# Single replacements in a minibinder against alanine dehydrogenase

The starting design was a 69-residue minibinder that laid its first helix and first strand against a segment of a bacterial alanine dehydrogenase. All structures were predicted and all binding outcomes inferred from them; nothing was measured.

Target sequence: MKIGVPKEIKDKENRVALTPAGARALVEAGHEVLVQGGAGLGSGFLDTEYLAAGARSVGVEEAWDAELVLKVKNPSNRNMAI

Starting binder sequence: RKLFEGNPKAKNQVRSIMLIPAKAMRGVPLEIFVKTPEGVFRFDSPVEVAESVLPGKEFKRFMKEVEND

Predicted starting complex, target first:
């Protein structure tokens, strides 16, 4: 199954939904892991670490076009009155 | 509502996929989008996805495996 991990675009969101270790586990289980380039940098994970895990480094469109998309839920304050 | 009803391959795949973030990303607020032929479904956690696809016995077994890490 294709699994996408987009880069979090929210300012100050440095977390990523899947680590290189997690990506390795999914690749070893026979899944295609598509990590948007730069998605792990805020957490200190280089794109090369995801590649070494067997993931692909992709653009934003391909990361979102996956069958399953894992992202960080944005906890930022929102004006819900609107 | 049951995701992948009558599709045991997809059910088993989703079960195995959700174990990884459920174990590794505990305490991180995740958002999961599942794209199916019937539509796109949004979930607030890997556990919620697993509950949606697994019968009660299998879901309890899934939760025990998540908690054993």
């Amino acid at each position: 199954m294709k699994i996408g991990v987009p880069k979090e675009i929210k300012d100050k969101e440095n977390r990523v939904a899947l680590t290189p270790a997690g990506a390795r586990a999914l690749v070893e289980a026979g899944h295609e892991v598509l990590v948007q380039g730069g998605a792990g940098l805020g957490s200190g994970f280089l794109d090369t670490e995801y590649l070494a895990a067997g993931a692909r480094s992709v653009g934003v469109e391909e990361a979102w076009d996956a069958e399953l998309v894992l992202k960080v839920k944005n906890p930022s304050n929102r004006n819900m009155a609107i | 509502r049951k995701l992948f009803e009558g599709n045991p391959k997809a059910k088993n795949q989703v079960r195995s996929i959700m174990l990884i973030p459920a174990k590794a990303m505990r305490g991180v607020p995740l958002e999961i989008f599942v794209k199916t032929p019937e539509g796109v479904f949004r979930f607030d956690s890997p556990v919620e996805v697993a509950e949606s696809v697994l019968p009660g016995k299998e879901f309890k077994r899934f939760m025990k495996e998540v908690e054993n890490d």

On the binder's helix, I17 sat among target M1, I3, L26, H31 and L68, with binder Q13, V14, I20 and M25 extending the contact. Along the strand and the loop before it, binder P29, E31, F33 and K35 formed backbone hydrogen bonds with target K73, K71, V69 and E67, respectively. Salt bridges joined binder E31 to target K71 and binder D44 to target K73.

Each step made one replacement in the reference, meaning the best design so far, and was judged against it.

## Step 1: D44->Y

With D44->Y on the binder, predicted affinity decreased relative to the starting design. The loop aspartate had paired with target K73, whereas tyrosine found no steady partner. Losing the salt bridge may have been the cost, although contacts also shifted along the binder's helix. The replacement was dropped.

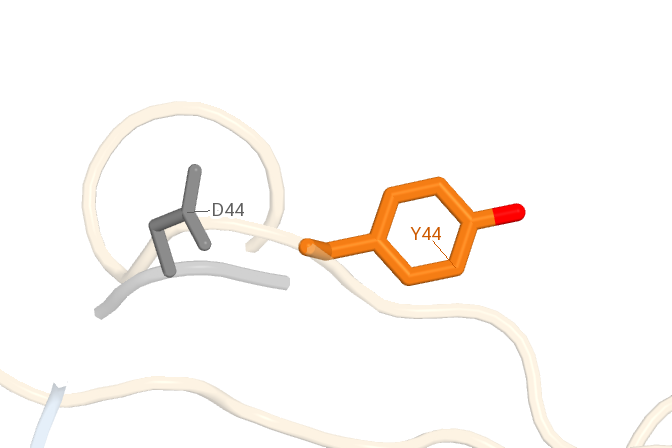
D44->Y, with the old binder laid onto the new pose, the old side chain gray and the new one orange; target residues, blue in other close-ups, are too distant to be drawn. Each close-up shows one of several predicted models, with close polar atoms joined by dashes; the description keeps to bonds found in a majority of the models.

## Step 2: Q13->L

The binder bearing Q13->L was predicted to engage the target less tightly than the reference. Leucine kept this helix position's contacts with target M1 and H31 and added I3 and L68, but binder V14 lost target M1, and binder I17 lost target M1 and I3. Leucine may have displaced its neighbours from that patch, and it was not kept.

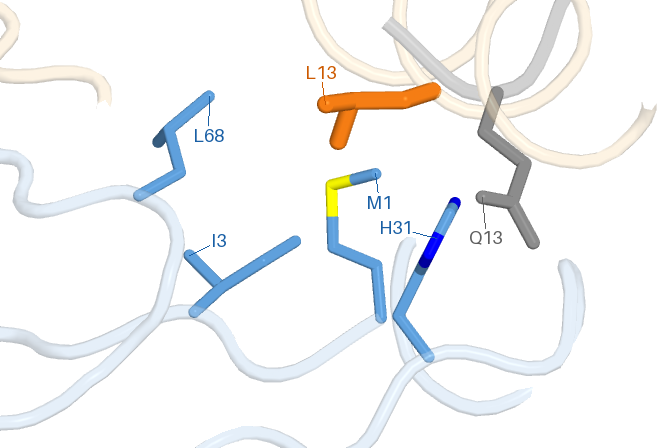
Q13->L with target M1, I3, H31 and L68.

## Step 3: E31->D

For modelled binding, E31->D was harmful. The shorter acid preserved the strand's backbone bond to target K71, but stopped packing against that lysine and moved its salt bridge to target K73. Aspartate's reach or its poor strand propensity could account for the result. Glutamate stayed.

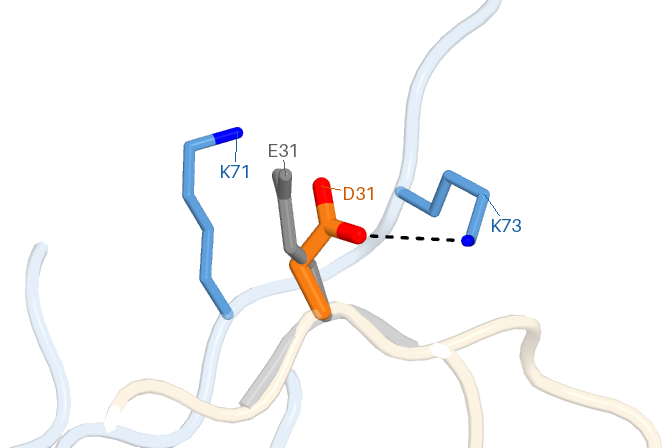
E31->D with target K71 and K73.

## Step 4: K35->E

K35->E left a far weaker predicted binder and was discarded. The strand lysine had hydrogen-bonded to the backbone of target W64 and lain against target E67, with which it also paired through the backbone. The variant could not be placed on the target reliably, so repulsion from target E67 was only a plausible explanation.

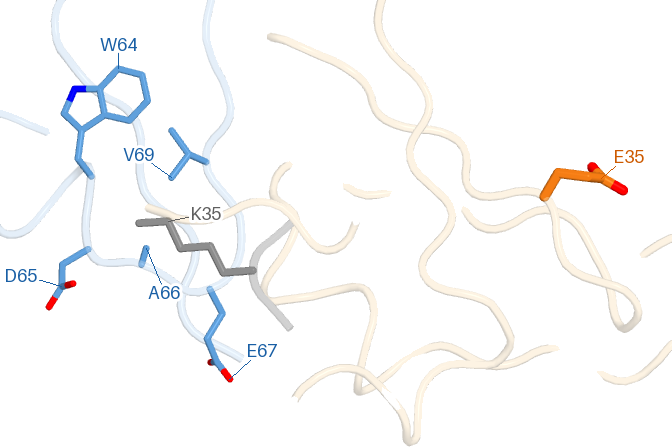
K35->E, laid onto the earlier design's pose, with target W64, D65, A66, E67 and V69.

## Step 5: P29->E

Predicted affinity after P29->E was reduced. This loop position kept its backbone bond to target K73, but its side chain left target R15 for K73. New contacts appeared elsewhere, while binder E31 lost its salt bridge to target K71. Proline, which was retained, may have helped by stiffening the approach to the strand.

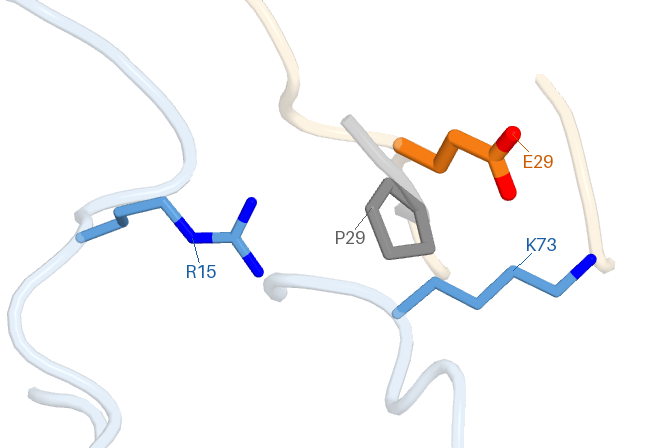
P29->E with target R15 and K73.

## Step 6: D69->Q

With D69->Q on the binder, computed affinity increased, and the variant became the reference. Neither C-terminal residue held a steady contact with the target. Elsewhere, binder S16 gained a hydrogen bond to target H31, binder D44 settled against target K73, and binder I20 lost target G22. The contacts did not reveal how the terminus produced the gain.

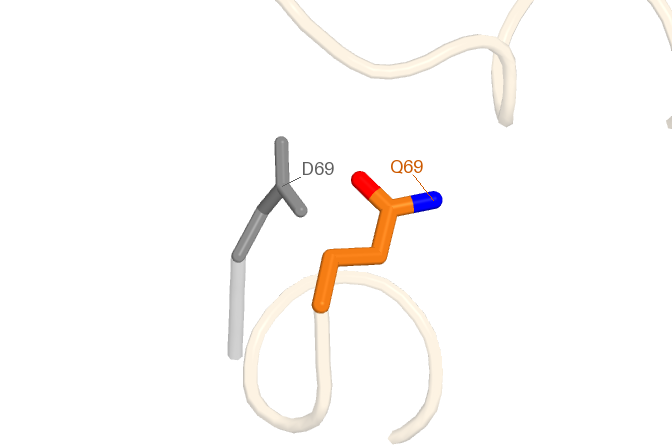
D69->Q, with no target residue near enough to be drawn.

## Step 7: P21->L

The binder bearing P21->L was predicted to engage the target more tightly than the reference. Proline had made no lasting contact, whereas leucine reached target L70. Binder M25 also met target T19, although binder E31 lost its salt bridge to target K71. Leucine probably supplied useful nonpolar packing and suited the helix better than proline. It was carried forward with D69->Q.

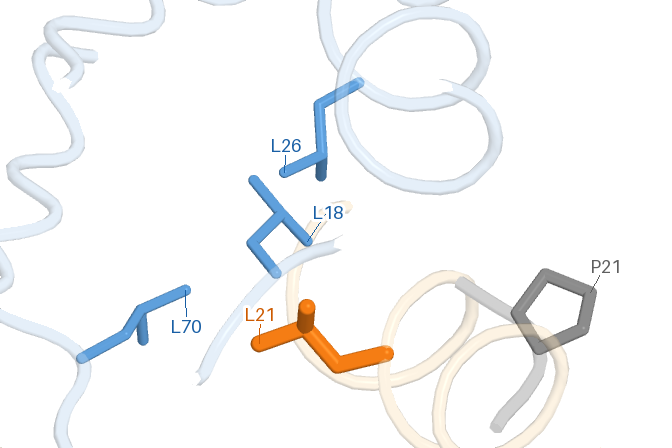
P21->L, with the old binder laid onto the new pose, beside target L18, L26 and L70.

## Step 8: S52->A

For predicted binding, S52->A was essentially inconsequential. Neither residue at this position in the binder's second helix engaged the target steadily, consistent with a hydroxyl that the interface did not use. The reference was unchanged.

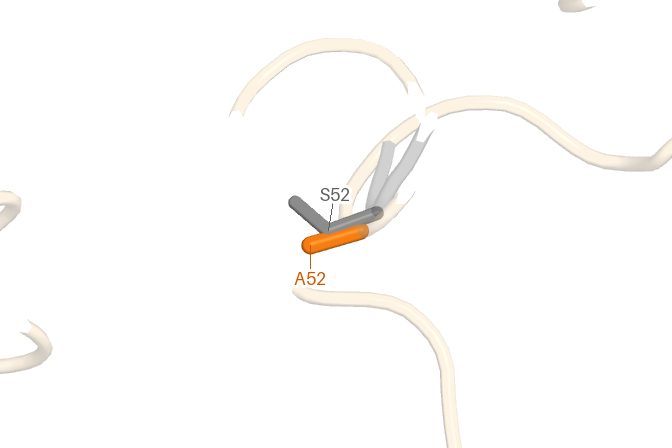
S52->A, with no target residue within drawing range.

## Step 9: E31->A

E31->A left an about equally good predicted binder and was not adopted. Alanine no longer packed against target K71, but kept the backbone bond to it and the contact with target K73, while binder K35 gained target A66. With its salt bridge already absent from the reference, the glutamate side chain apparently contributed little.

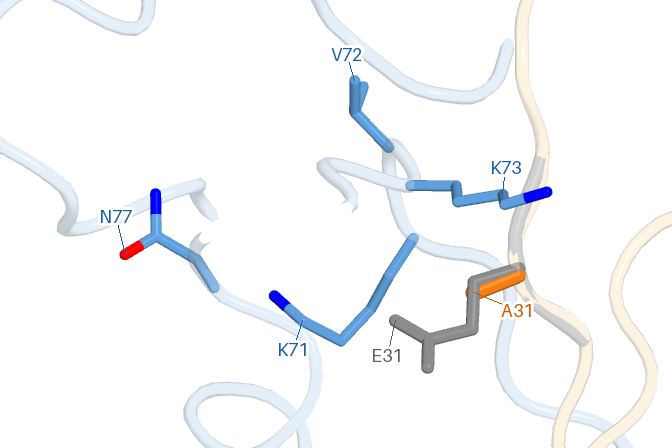
E31->A with target K71, V72, K73 and N77.

## Step 10: E31->K

Computed affinity after E31->K was about unchanged, so glutamate remained. Lysine made the same backbone bond and rested against target K71 and K73 as before. Tolerance of a reversed charge beside these lysines suggested that strand pairing mattered more here than electrostatics.

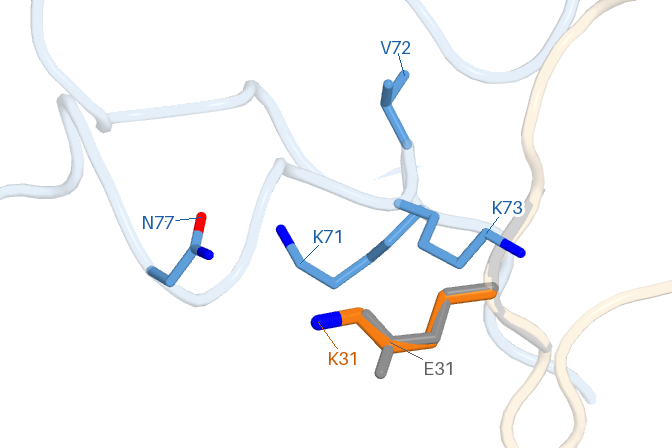
E31->K with target K71, V72, K73 and N77.

## Step 11: R42->K

With R42->K on the binder, predicted affinity roughly matched the reference. This arginine in the second strand had lain near target K73 in the starting design, but by now had no persistent contact. Lysine preserved the charge, likewise found no partner, and was not kept.

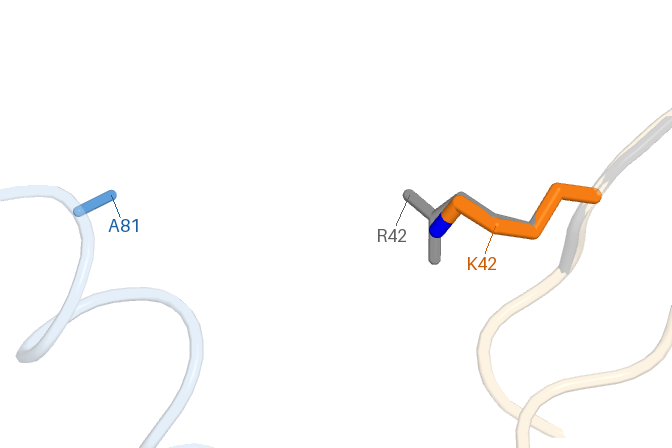
R42->K with target A81.

## Step 12: F33->Y

The binder bearing F33->Y was expected to engage the target about as tightly as the reference. Both strand residues lay against target V69 and K71 and paired with the backbone of V69. The added hydroxyl seemed to offer nothing, and phenylalanine stayed.

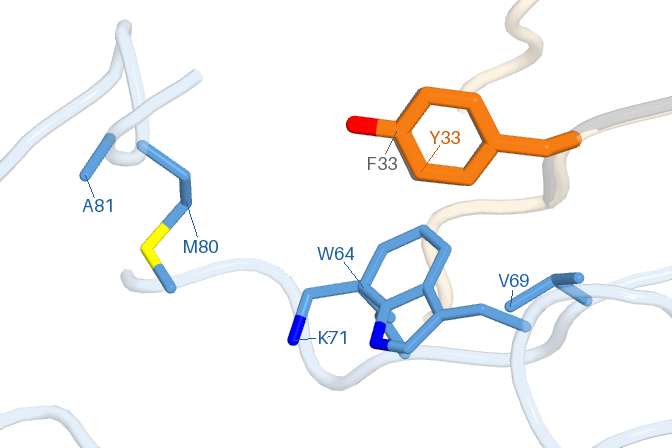
F33->Y with target W64, V69, K71, M80 and A81.

## Step 13: L30->Y

For modelled binding, L30->Y was harmful. Tyrosine kept leucine's contact with target A17 and added a hydrogen bond to its backbone, so the contacts alone did not explain the loss. The larger, more polar ring may have fitted poorly at the start of the strand. Leucine was retained.

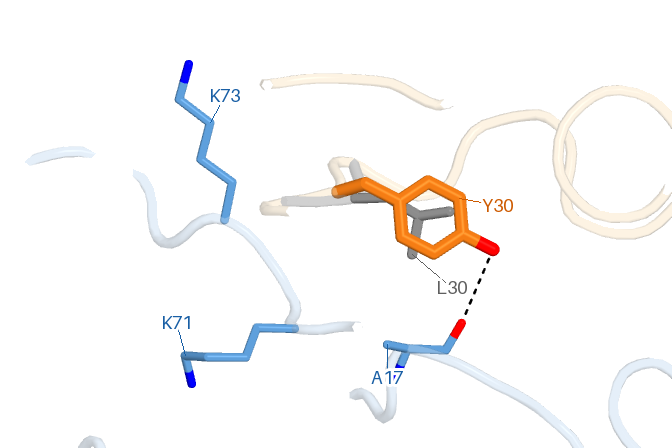
L30->Y with target A17, K71 and K73.

## Step 14: M25->F

M25->F left the binder about as good in prediction and was not taken up. In the reference, this helix methionine touched target L18 and T19, whereas phenylalanine made no stable contact. That packing therefore appeared dispensable.

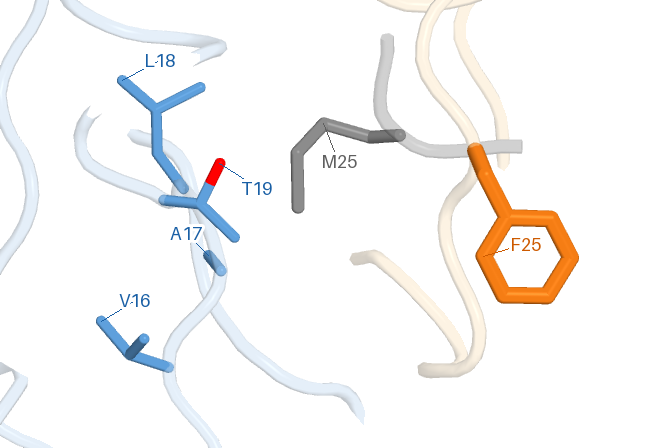
M25->F with target V16, A17, L18 and T19.

## Step 15: E31->Q

Predicted affinity after E31->Q was essentially unchanged, and the reference stood. The neutral amide preserved the backbone bond to target K71 and the packing against target K71 and K73. Like alanine and lysine, it suggested that this reference needed no negative charge here.

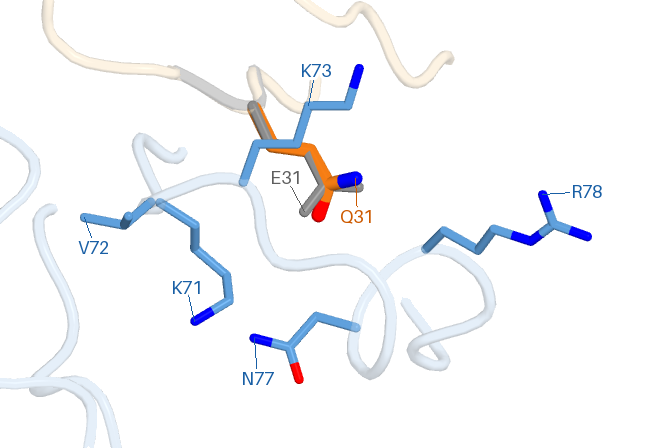
E31->Q with target K71, V72, K73, N77 and R78.

## Step 16: S16->T

With S16->T on the binder, computed affinity was about level with the reference. The helix serine had hydrogen-bonded to target H31, while threonine only grazed target A29. The bond thus seemed to be worth little, which also made it a doubtful explanation for the gain from D69->Q. Serine stayed.

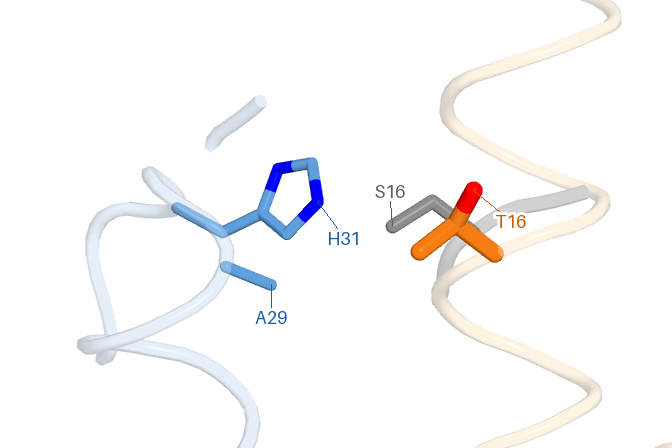
S16->T with target A29 and H31.

## Step 17: V34->I

The binder bearing V34->I was predicted to hold the target about as tightly as the reference. Both residues are beta-branched, as suits a strand, and both leaned on target L68. Binder M18 also came to touch that leucine, without evident benefit. The replacement was not kept.

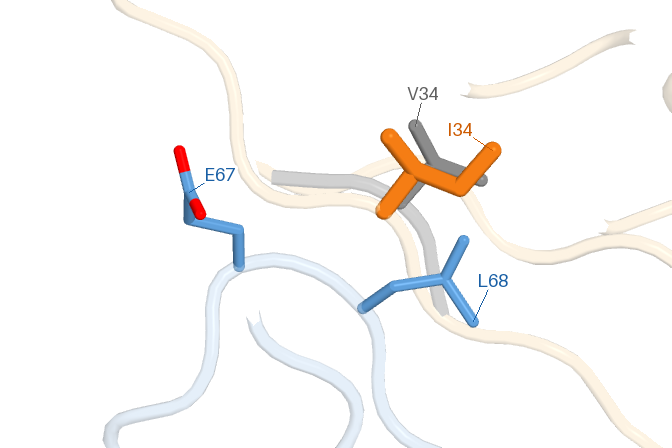
V34->I with target E67 and L68.

## Step 18: L21->H

For predicted binding, L21->H was very harmful. Histidine still touched target L70 and added a hydrogen bond to the backbone of target A17. Binder M25 and P29 gained contacts, while binder D44 stopped packing against target K73. Placing a polar ring against a nonpolar surface probably cost more than the new bond returned, so leucine remained.

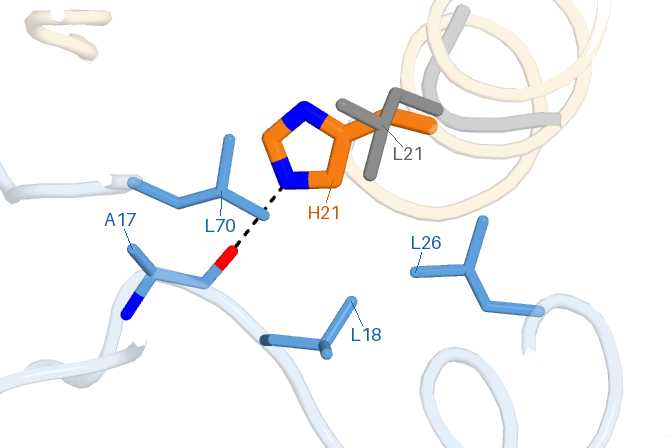
L21->H with target A17, L18, L26 and L70.

## Step 19: A24->Y

A24->Y left a stronger predicted binder, which became the reference. From the binder's helix, alanine had only brushed target G22, whereas tyrosine lay across target A21, G22 and A25. Binder P29 also regained target R15. The small residues on this target helix likely left a shallow surface that a flat ring could cover and a methyl group could not.

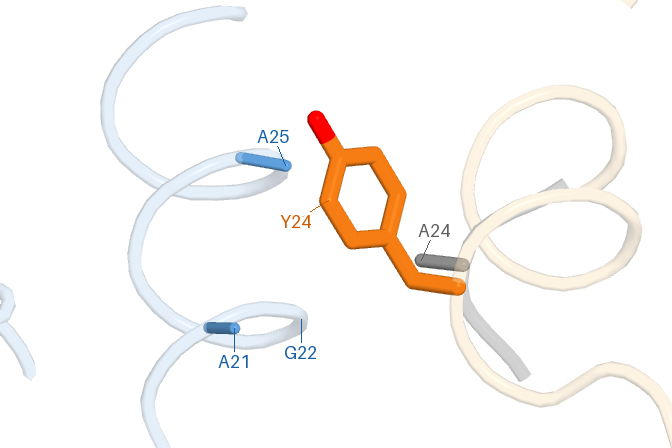
A24->Y with target A21, G22 and A25.

## The final design: P21->L + A24->Y + D69->Q

The best design overall carried P21->L + A24->Y + D69->Q. It was predicted to bind far better than the starting design, and its interface was modelled with confidence.

Final binder sequence: RKLFEGNPKAKNQVRSIMLILAKYMRGVPLEIFVKTPEGVFRFDSPVEVAESVLPGKEFKRFMKEVENQ

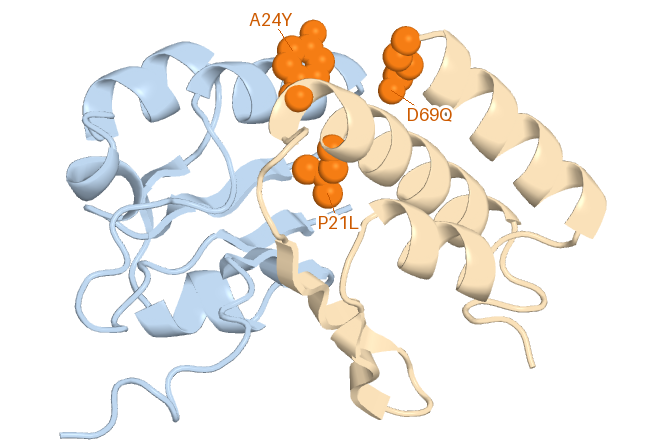
The final complex, with the target pale blue, the binder pale orange and the side chains from P21->L + A24->Y + D69->Q as orange spheres.

## What the predictions favored

The predictions favored a helix with a nonpolar face beside a strand paired to the target's backbone. On the helix, binder I17 and I20 covered the patch around target L26, although neither was varied. Binder position 21 did best with aliphatic leucine against target L70, and position 24 with an aromatic ring over target A21, G22 and A25. Glutamine was preferred to leucine at binder position 13, and to aspartate, for unclear reasons, at position 69.

Along the binder's strand and nearby loops, the models favored proline at 29, leucine at 30, lysine at 35 beside target E67, and aspartate at 44 near target K73. Binder positions 32 to 34 supplied nonpolar packing, with phenylalanine or tyrosine accepted at 33 and valine or isoleucine at 34. Binder position 31 accepted varied side chains once its salt bridge was gone, although aspartate had been unfavorable in the starting design.

The choices most strongly disfavored were glutamate at binder position 35 and histidine at 21. Added hydrogen bonds were no guarantee of better predicted binding; the gains made directly at the interface came where a side chain reached nonpolar target surface that its predecessor had largely missed.